Changing a 69-residue minibinder against an HK97 gp10 family phage protein

The starting design sat against its target, an HK97 gp10 family phage protein (possibly just one domain of it), using two strands and a helix.

Target sequence: MIEMSFKGDFDTSKWLQRVKDQNLRSVLGDAASRGLAALQSATPTKTGKTASSWAYKTVKTSRGIKIVWYNTHVVDGVPIAIILQYGHGTRQGGYVKGQDYINPAMRPIFKEIDEMVRKALE

Starting binder: QPPRNYVRMLSQRFPVRERGREFPVVVLLIRFEEENELLTRAEMLREMREAAEEVAAEAAERMEEAEAQ

A model of the two together, with the target as the first chain:
């Protein structure tokens, strides 16, 4: 989880106009696509179906923008991207430790988005 | 003059369960807030979970339709 904030130096109507104009959403869409590529590259099974099953969606709201990345790869009811991240128990009683690959992959993307948003509001 | 507006960015990972399927979801929320109307972190996380659930439901529906063909 990453949290960032800063004060905007614009009045509220200017912010809302920029969101409504879709300009910021279009620029963020490029960064969202690079986030998709970063997740694909960082997924521990890079050549497998798991890595290629990342997708994203951008949702515009009245007060902002949400970008949602998700993975649809499931094998025998097991969501593979989840168990790679969090780990899982085995039927033999052992445990396979997870790898935090998502945060390191996305951290540079979130920094890039933060810079884009700061520029758009200045 | 000091700014009266804030831009908040919060990211969170969710496992989201829809139609018997679990999805790893990463949500980035970018929110434009006025000084006197800031959401709490819990409220922001709730908005993010709702968005994750909507996307996962759409994905699960499309997967079921593809499997039925």
């Amino acid at each position: 989880m990453i949290e960032m904030s800063f004060k905007g130096d614009f009045d509220t109507s200017k912010w809302l106009q920029r969101v409504k104009d879709q300009n910021l959403r279009s620029v963020l869409g490029d960064a969202a696509s690079r986030g998709l590529a970063a997740l694909q590259s960082a997924t521990p099974t890079k050549t497998g179906k798991t890595a290629s099953s990342w997708a994203y969606k951008t949702v515009k709201t009245s007060r902002g923008i949400k970008i949602v990345w998700y993975n649809t790869h499931v094998v025998d009811g097991v969501p593979i991207a989840i168990i790679l991240q969090y780990g899982h128990g085995t039927r033999q009683g052992g445990y396979v430790k997870g790898q935090d690959y998502i945060n390191p992959a996305m951290r540079p993307i979130f920094k890039e988005i933060d810079e884009m948003v700061r520029k758009a509001l200045e | 003059q000091p700014p009266r507006n804030y831009v908040r960015m919060l990211s969170q990972r969710f496992p989201v369960r829809e139609r018997g399927r679990e999805f790893p979801v990463v949500v980035l929320l970018i929110r434009f807030e006025e000084e006197n109307e800031l959401l709490t972190r819990a409220e922001m996380l709730r908005e993010m979970r709702e968005a994750a659930e909507e996307v996962a439901a759409e994905a699960a529906e499309r997967m079921e339709e593809a499997e039925a063909q």

The binder's first strand paired with the target's N-terminal strand, from I2 to G8, and its second ran along target R63 to N71. Side chains from both reached target helix residues such as F110 and I113, while the binder's helix lay across target K57, K66, V68 and Y70. The structures were all computed, as was every verdict on whether a change strengthened, weakened or maintained binding; nothing was measured. Each mutant was made from the current lead, initially the starting design, and compared with it.

The first mutant was N5R, in the binder's first strand. The asparagine had paired backbone to backbone with target G8 and hydrogen-bonded to target T12 and the F10 backbone. The mutant ranked about the same, so the change was not kept. Arginine preserved those bonds and added packing on target F10 and T12, apparently serving as an equivalent polar partner for this loop.

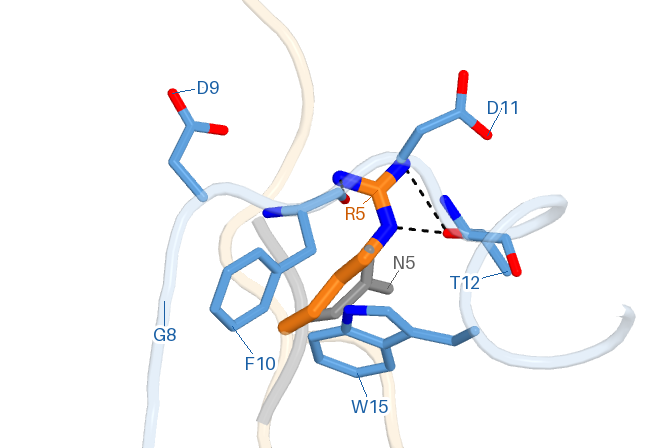
N5R near target G8, F10 and T12, with the old side chain in gray, the new one in orange and target residues in blue. Only one of the repeated predictions is pictured each time, with dashes for its possible hydrogen bonds; the text counts only contacts that most of the models share.

V55K changed a valine in the binder's helix that rested on target K57, V68 and Y70. The result was a large predicted loss, and the change was dropped. The complex could no longer be modelled with confidence. A long, charged side chain probably suited this largely nonpolar patch poorly, especially with the positive charge of target K57 beside it.

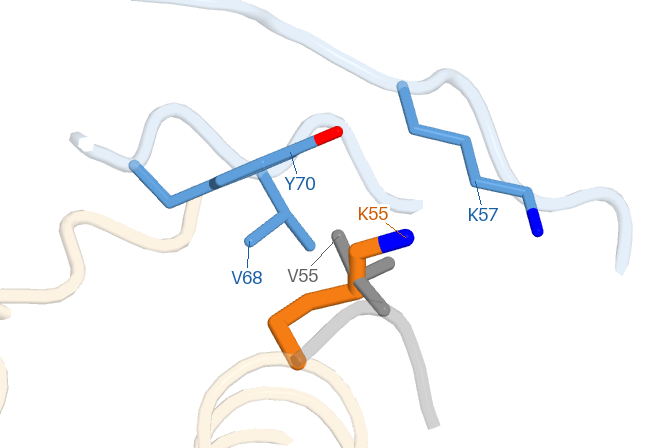
V55K with target K57, V68 and Y70.

In the second strand, V26M replaced a valine that both packed on target W69 and paired with its backbone. This was a poorer predicted binder and was set aside. No reliable placement emerged, so there were no new contacts to interpret. Valine's β-branched shape favors strands, and the longer, more flexible methionine may have supported the pairing less well.

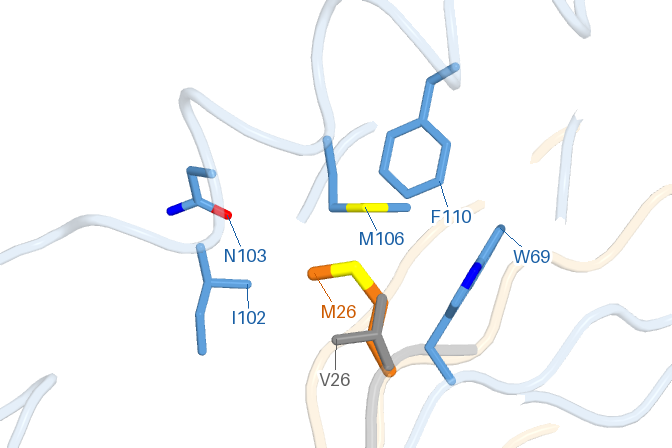
V26M with target W69, I102, M106 and F110.

Next door, binder V27 touched target V68. V27I ranked worse and was not retained. Isoleucine still met target V68 and also reached K66, and binder R8 picked up target S5, but binder L28 lost its packing on target I67. The extra methyl group may have nudged the paired strands out of their best fit, though the contacts gave no firm explanation.

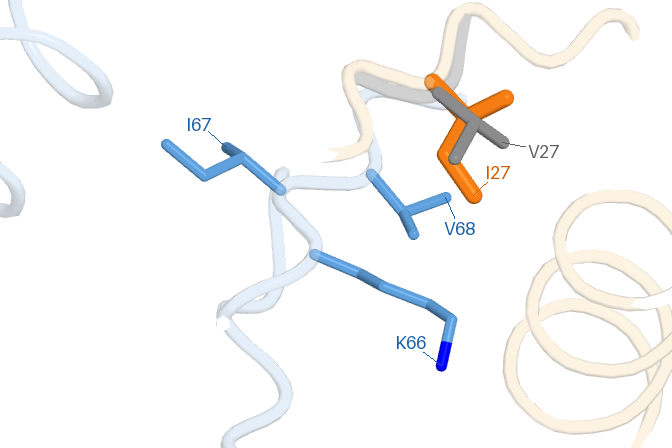
V27I with target K66, I67 and V68.

A59G removed the methyl group with which this binder helix position leaned on target Y70. It gave a predicted loss, leaving the starting design in place. Glycine made no consistent contact with the target. Losing that small hydrophobic contact probably mattered, and glycine also tends to destabilize helices.

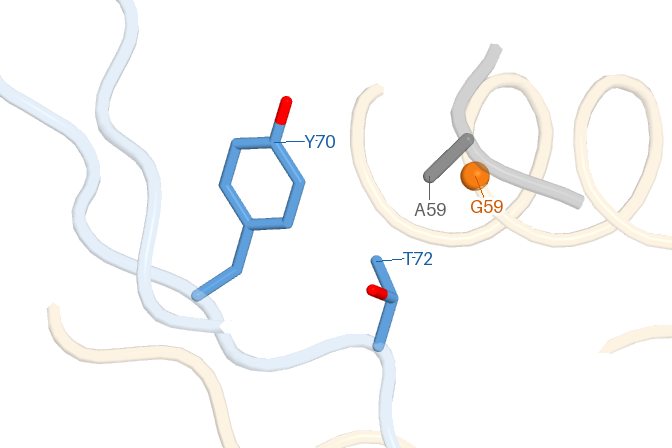
A59G with target Y70 and T72.

E22A shortened a second-strand glutamate that lay against target P79. Predicted binding was essentially unchanged, and glutamate stayed. Alanine still touched the target proline, which suggested that the contact needed only the base of the side chain and owed little to the charge.

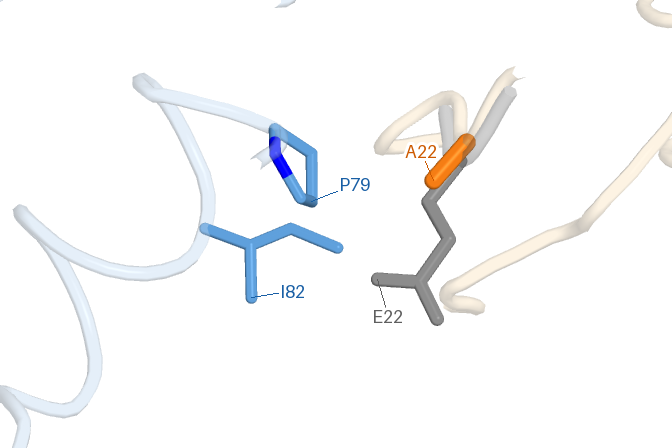
E22A with target P79 and I82.

N5K returned to the binder asparagine that bonded to target G8, F10 and T12. It ranked level with the current lead and was not adopted. Lysine kept the bonds to the target G8 and F10 backbones, but only packed on T12. Elsewhere, binder V7 lost target L121 and binder R41 lost target M1. As with arginine, a flexible hydrogen-bond donor seemed an adequate substitute.

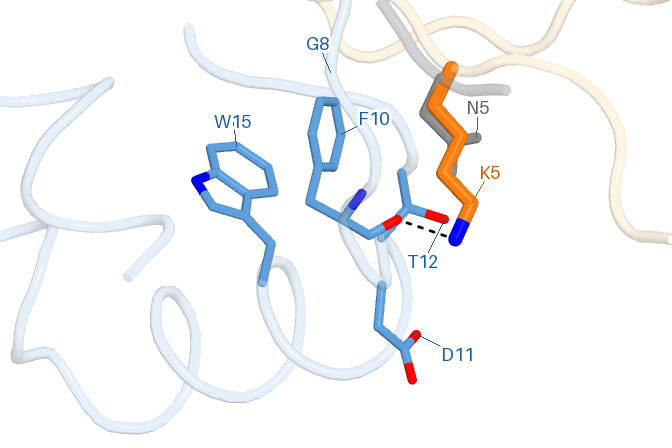
N5K with target G8, F10 and T12.

Y6L swapped out a first-strand tyrosine that lay on target K7. The ranking hardly moved, so tyrosine remained. Leucine gave up that contact, while its backbone hydrogen-bonded to target T12. Binder N5 also gained packing on target T12, and binder F32 on target L16. Either the aromatic ring contributed little or these adjustments made up for it.

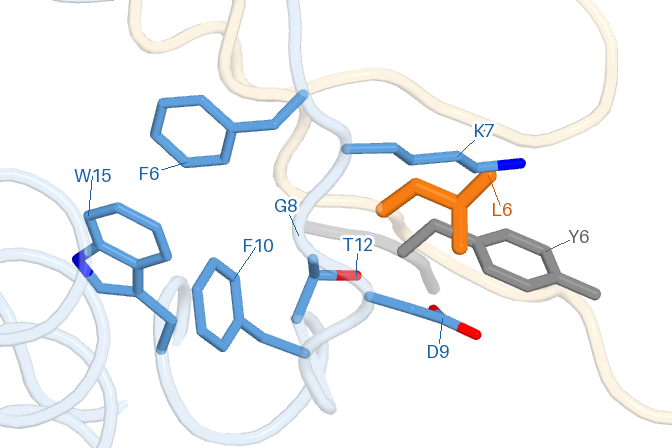
Y6L with target F6, K7 and T12.

P15L changed a proline, late in the first strand, that only grazed target I82. This produced a predicted gain, and the mutant became the current lead. Leucine packed properly against target I82, although binder P24 lost touch with target A81. The longer hydrophobic side chain probably covered a nonpolar surface that the compact proline ring could hardly reach.

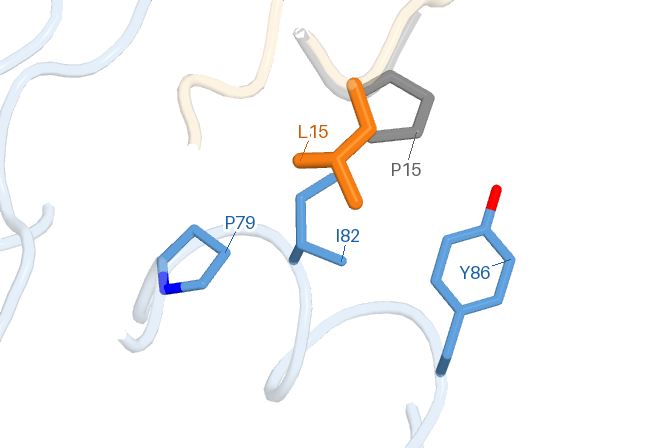
P15L with target P79, I82 and Y86.

L28E was then made on the P15L design. Binder L28 had paired with the backbone of target I67 and packed among target W69, F110 and I113. The mutant was a far poorer predicted binder and was discarded. Its position on the target was too uncertain to describe. The likely problem was a carboxylate in a hydrophobic cluster, where it would have to shed water with no opposite charge to compensate.

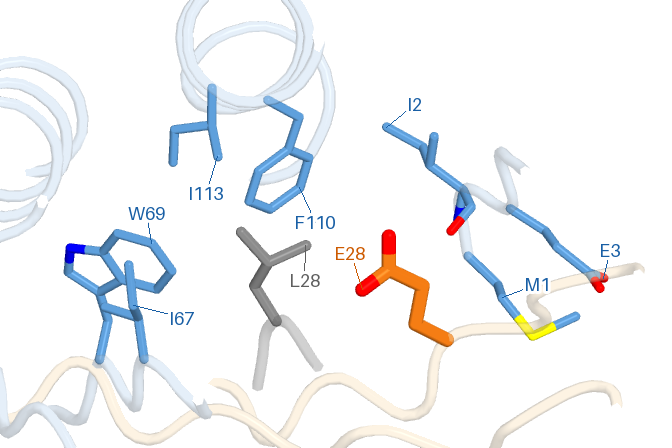
L28E, overlaid on the earlier design's pose, with target I67, W69, F110 and I113.

N5Y put an aromatic ring at binder position 5, where asparagine still bonded to target G8, T12 and the F10 backbone, and also packed on F10. It ranked worse and was rejected. Tyrosine kept the G8 pairing and lay against target T12 and W15, but lost the other hydrogen bonds. Binder P2 and R4 gained contacts with target D11 and D9, while binder R13 lost a salt bridge to target D100. Asparagine, arginine and lysine had all bonded to the target F10 backbone, so the rigid ring may simply have fitted this loop less well than a slimmer polar side chain.

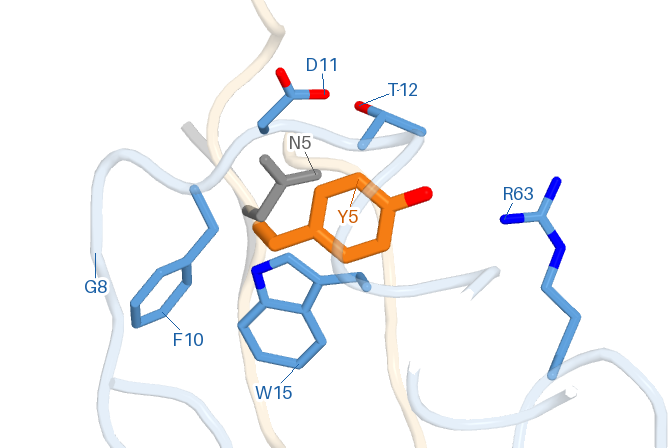
N5Y with target G8, F10, T12 and W15.

S11L replaced a first-strand serine that paired with target I2, made a further hydrogen bond to that backbone and touched target F110. The mutant was a better predicted binder and took over as the current lead, now carrying P15L+S11L. Leucine kept the strand pairing and packed on target I2, M106 and F110, plausibly filling a hydrophobic space between the target's strand and helix. Binder M9 also reached target F110, and binder Q12 bonded to the target M1 backbone. Binder P24 regained target A81 but lost its hold on N71.

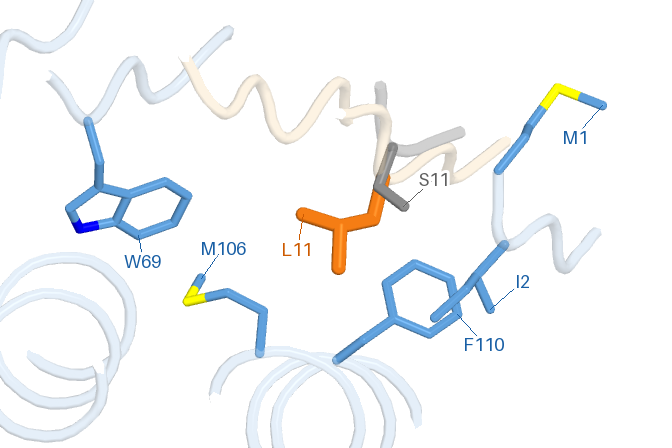
S11L with target I2, M106 and F110.

L10I altered the neighboring binder leucine, which lay against target E3. There was no appreciable predicted change, and leucine stayed. Isoleucine touched both target M1 and E3, while binder Q12 lost its bond to the M1 backbone. This side of the strand appeared to accept either isomer.

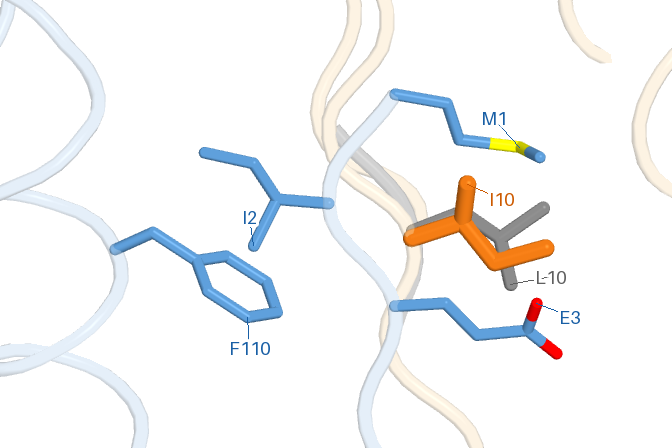
L10I with target M1 and E3.

L11A trimmed the binder leucine that packed on target I2, M106 and F110. A predicted loss followed, so L11 was retained. Alanine held the strand pairing and the contact with target F110, but no longer packed on I2 or M106. The contacts that binder M9, Q12 and P24 had gained with S11L also vanished, though binder V7 and M9 picked up target W15 and M4. Alanine probably fell short because it offered neither leucine's bulk nor serine's hydroxyl.

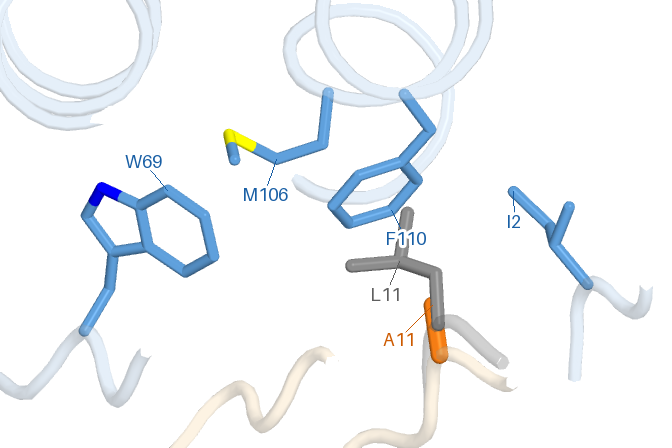
L11A with target I2, M106 and F110.

R41K exchanged one positive residue for another in the binder's helix, where arginine touched target M1 and formed a salt bridge with target E3. The two designs ranked about equally, and arginine was kept. Lysine reproduced both interactions, so either cation seemed sufficient. Farther away, binder P24 recovered its backbone bond to target N71, while binder Q12 and V26 lost contacts with target M1 and M106.

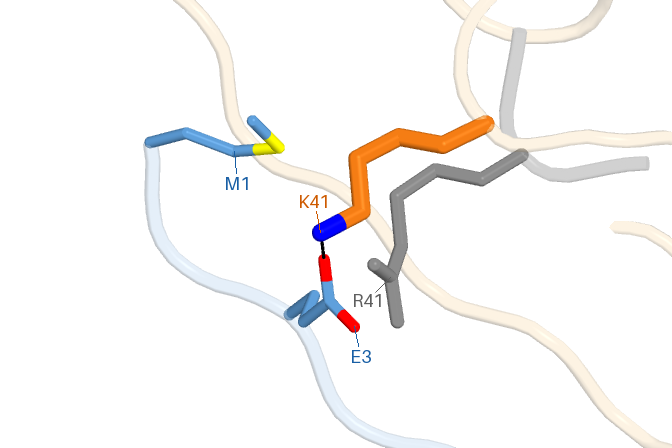
R41K with target M1 and E3.

P24L changed a second-strand proline that sat on target A81 and I82. It ranked better and became the current lead, with P15L+S11L+P24L. Leucine held both contacts and extended to target Q85 and I102. Binder R13 gained target Q85 but lost its salt bridge to D100, and binder V26 shifted from target M106 to I102. In the helix, binder R62 bonded to target Y70, while binder M63 lost target V74. The predicted gain most likely came from fuller coverage of the hydrophobic surface around target I82 and I102.

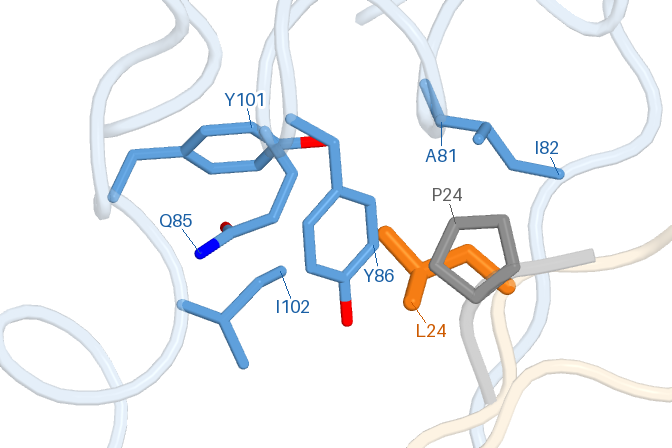
P24L with target A81, I82, Q85 and I102.

L11S restored the original serine in this new background, removing the binder leucine that packed on target I2, M106 and F110. The prediction was about even, and leucine remained. Serine touched target F110 and recovered its extra hydrogen bond to the I2 backbone. Binder N5 and E34 gained hydrogen bonds to the target's F10 to T12 region, while binder M9, R13 and L24 lost packing on target F110, Q85 and A81, respectively. The polar bonds may have offset the lost packing, but the contacts did not settle why leucine's earlier advantage disappeared once P24L was present.

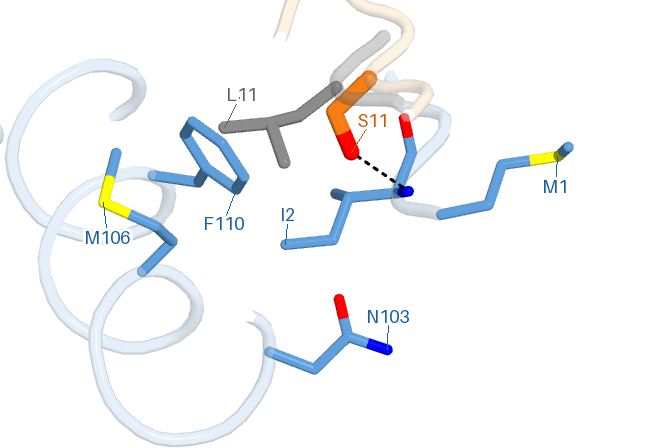
L11S with target I2, M106 and F110.

The best design overall was therefore S11L+P15L+P24L, which ranked far better than the start and had a confidently predicted interface.

Final binder: QPPRNYVRMLLQRFLVRERGREFLVVVLLIRFEEENELLTRAEMLREMREAAEEVAAEAAERMEEAEAQ

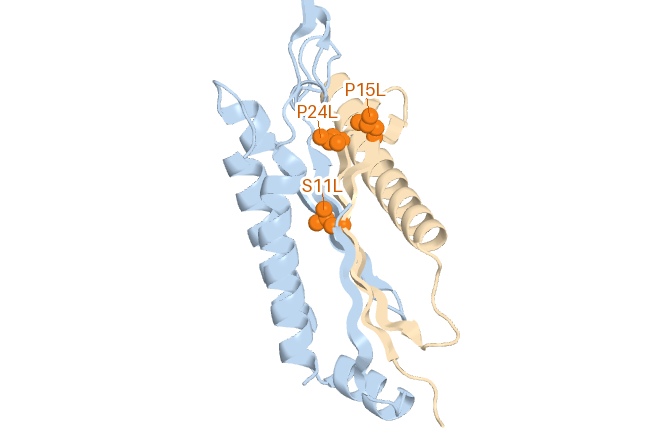
The whole final complex, with the target in pale blue, the binder in pale orange and the side chains that differ from the start as orange spheres.

For this target, the predictions favored two paired binder strands with hydrophobic side chains reaching the target's helices. Binder L28 suited the cluster of target W69, F110 and I113, and leucines at binder positions 15 and 24 covered the surface around target I82. Binder position 11 did well with leucine, or with serine once binder L24 was present, and less well with alanine. Small nonpolar residues were preferred at the other close contacts: valine at binder positions 26, 27 and 55, and alanine at 59.

The predictions allowed more freedom at binder positions 6, 10 and 22, accepted asparagine, arginine or lysine at 5, and took either arginine or lysine at 41, opposite target E3. They argued most strongly against putting a charge into the hydrophobic contacts at binder positions 28 and 55, and also against larger side chains at 26 and 27, glycine at 59 and tyrosine at 5.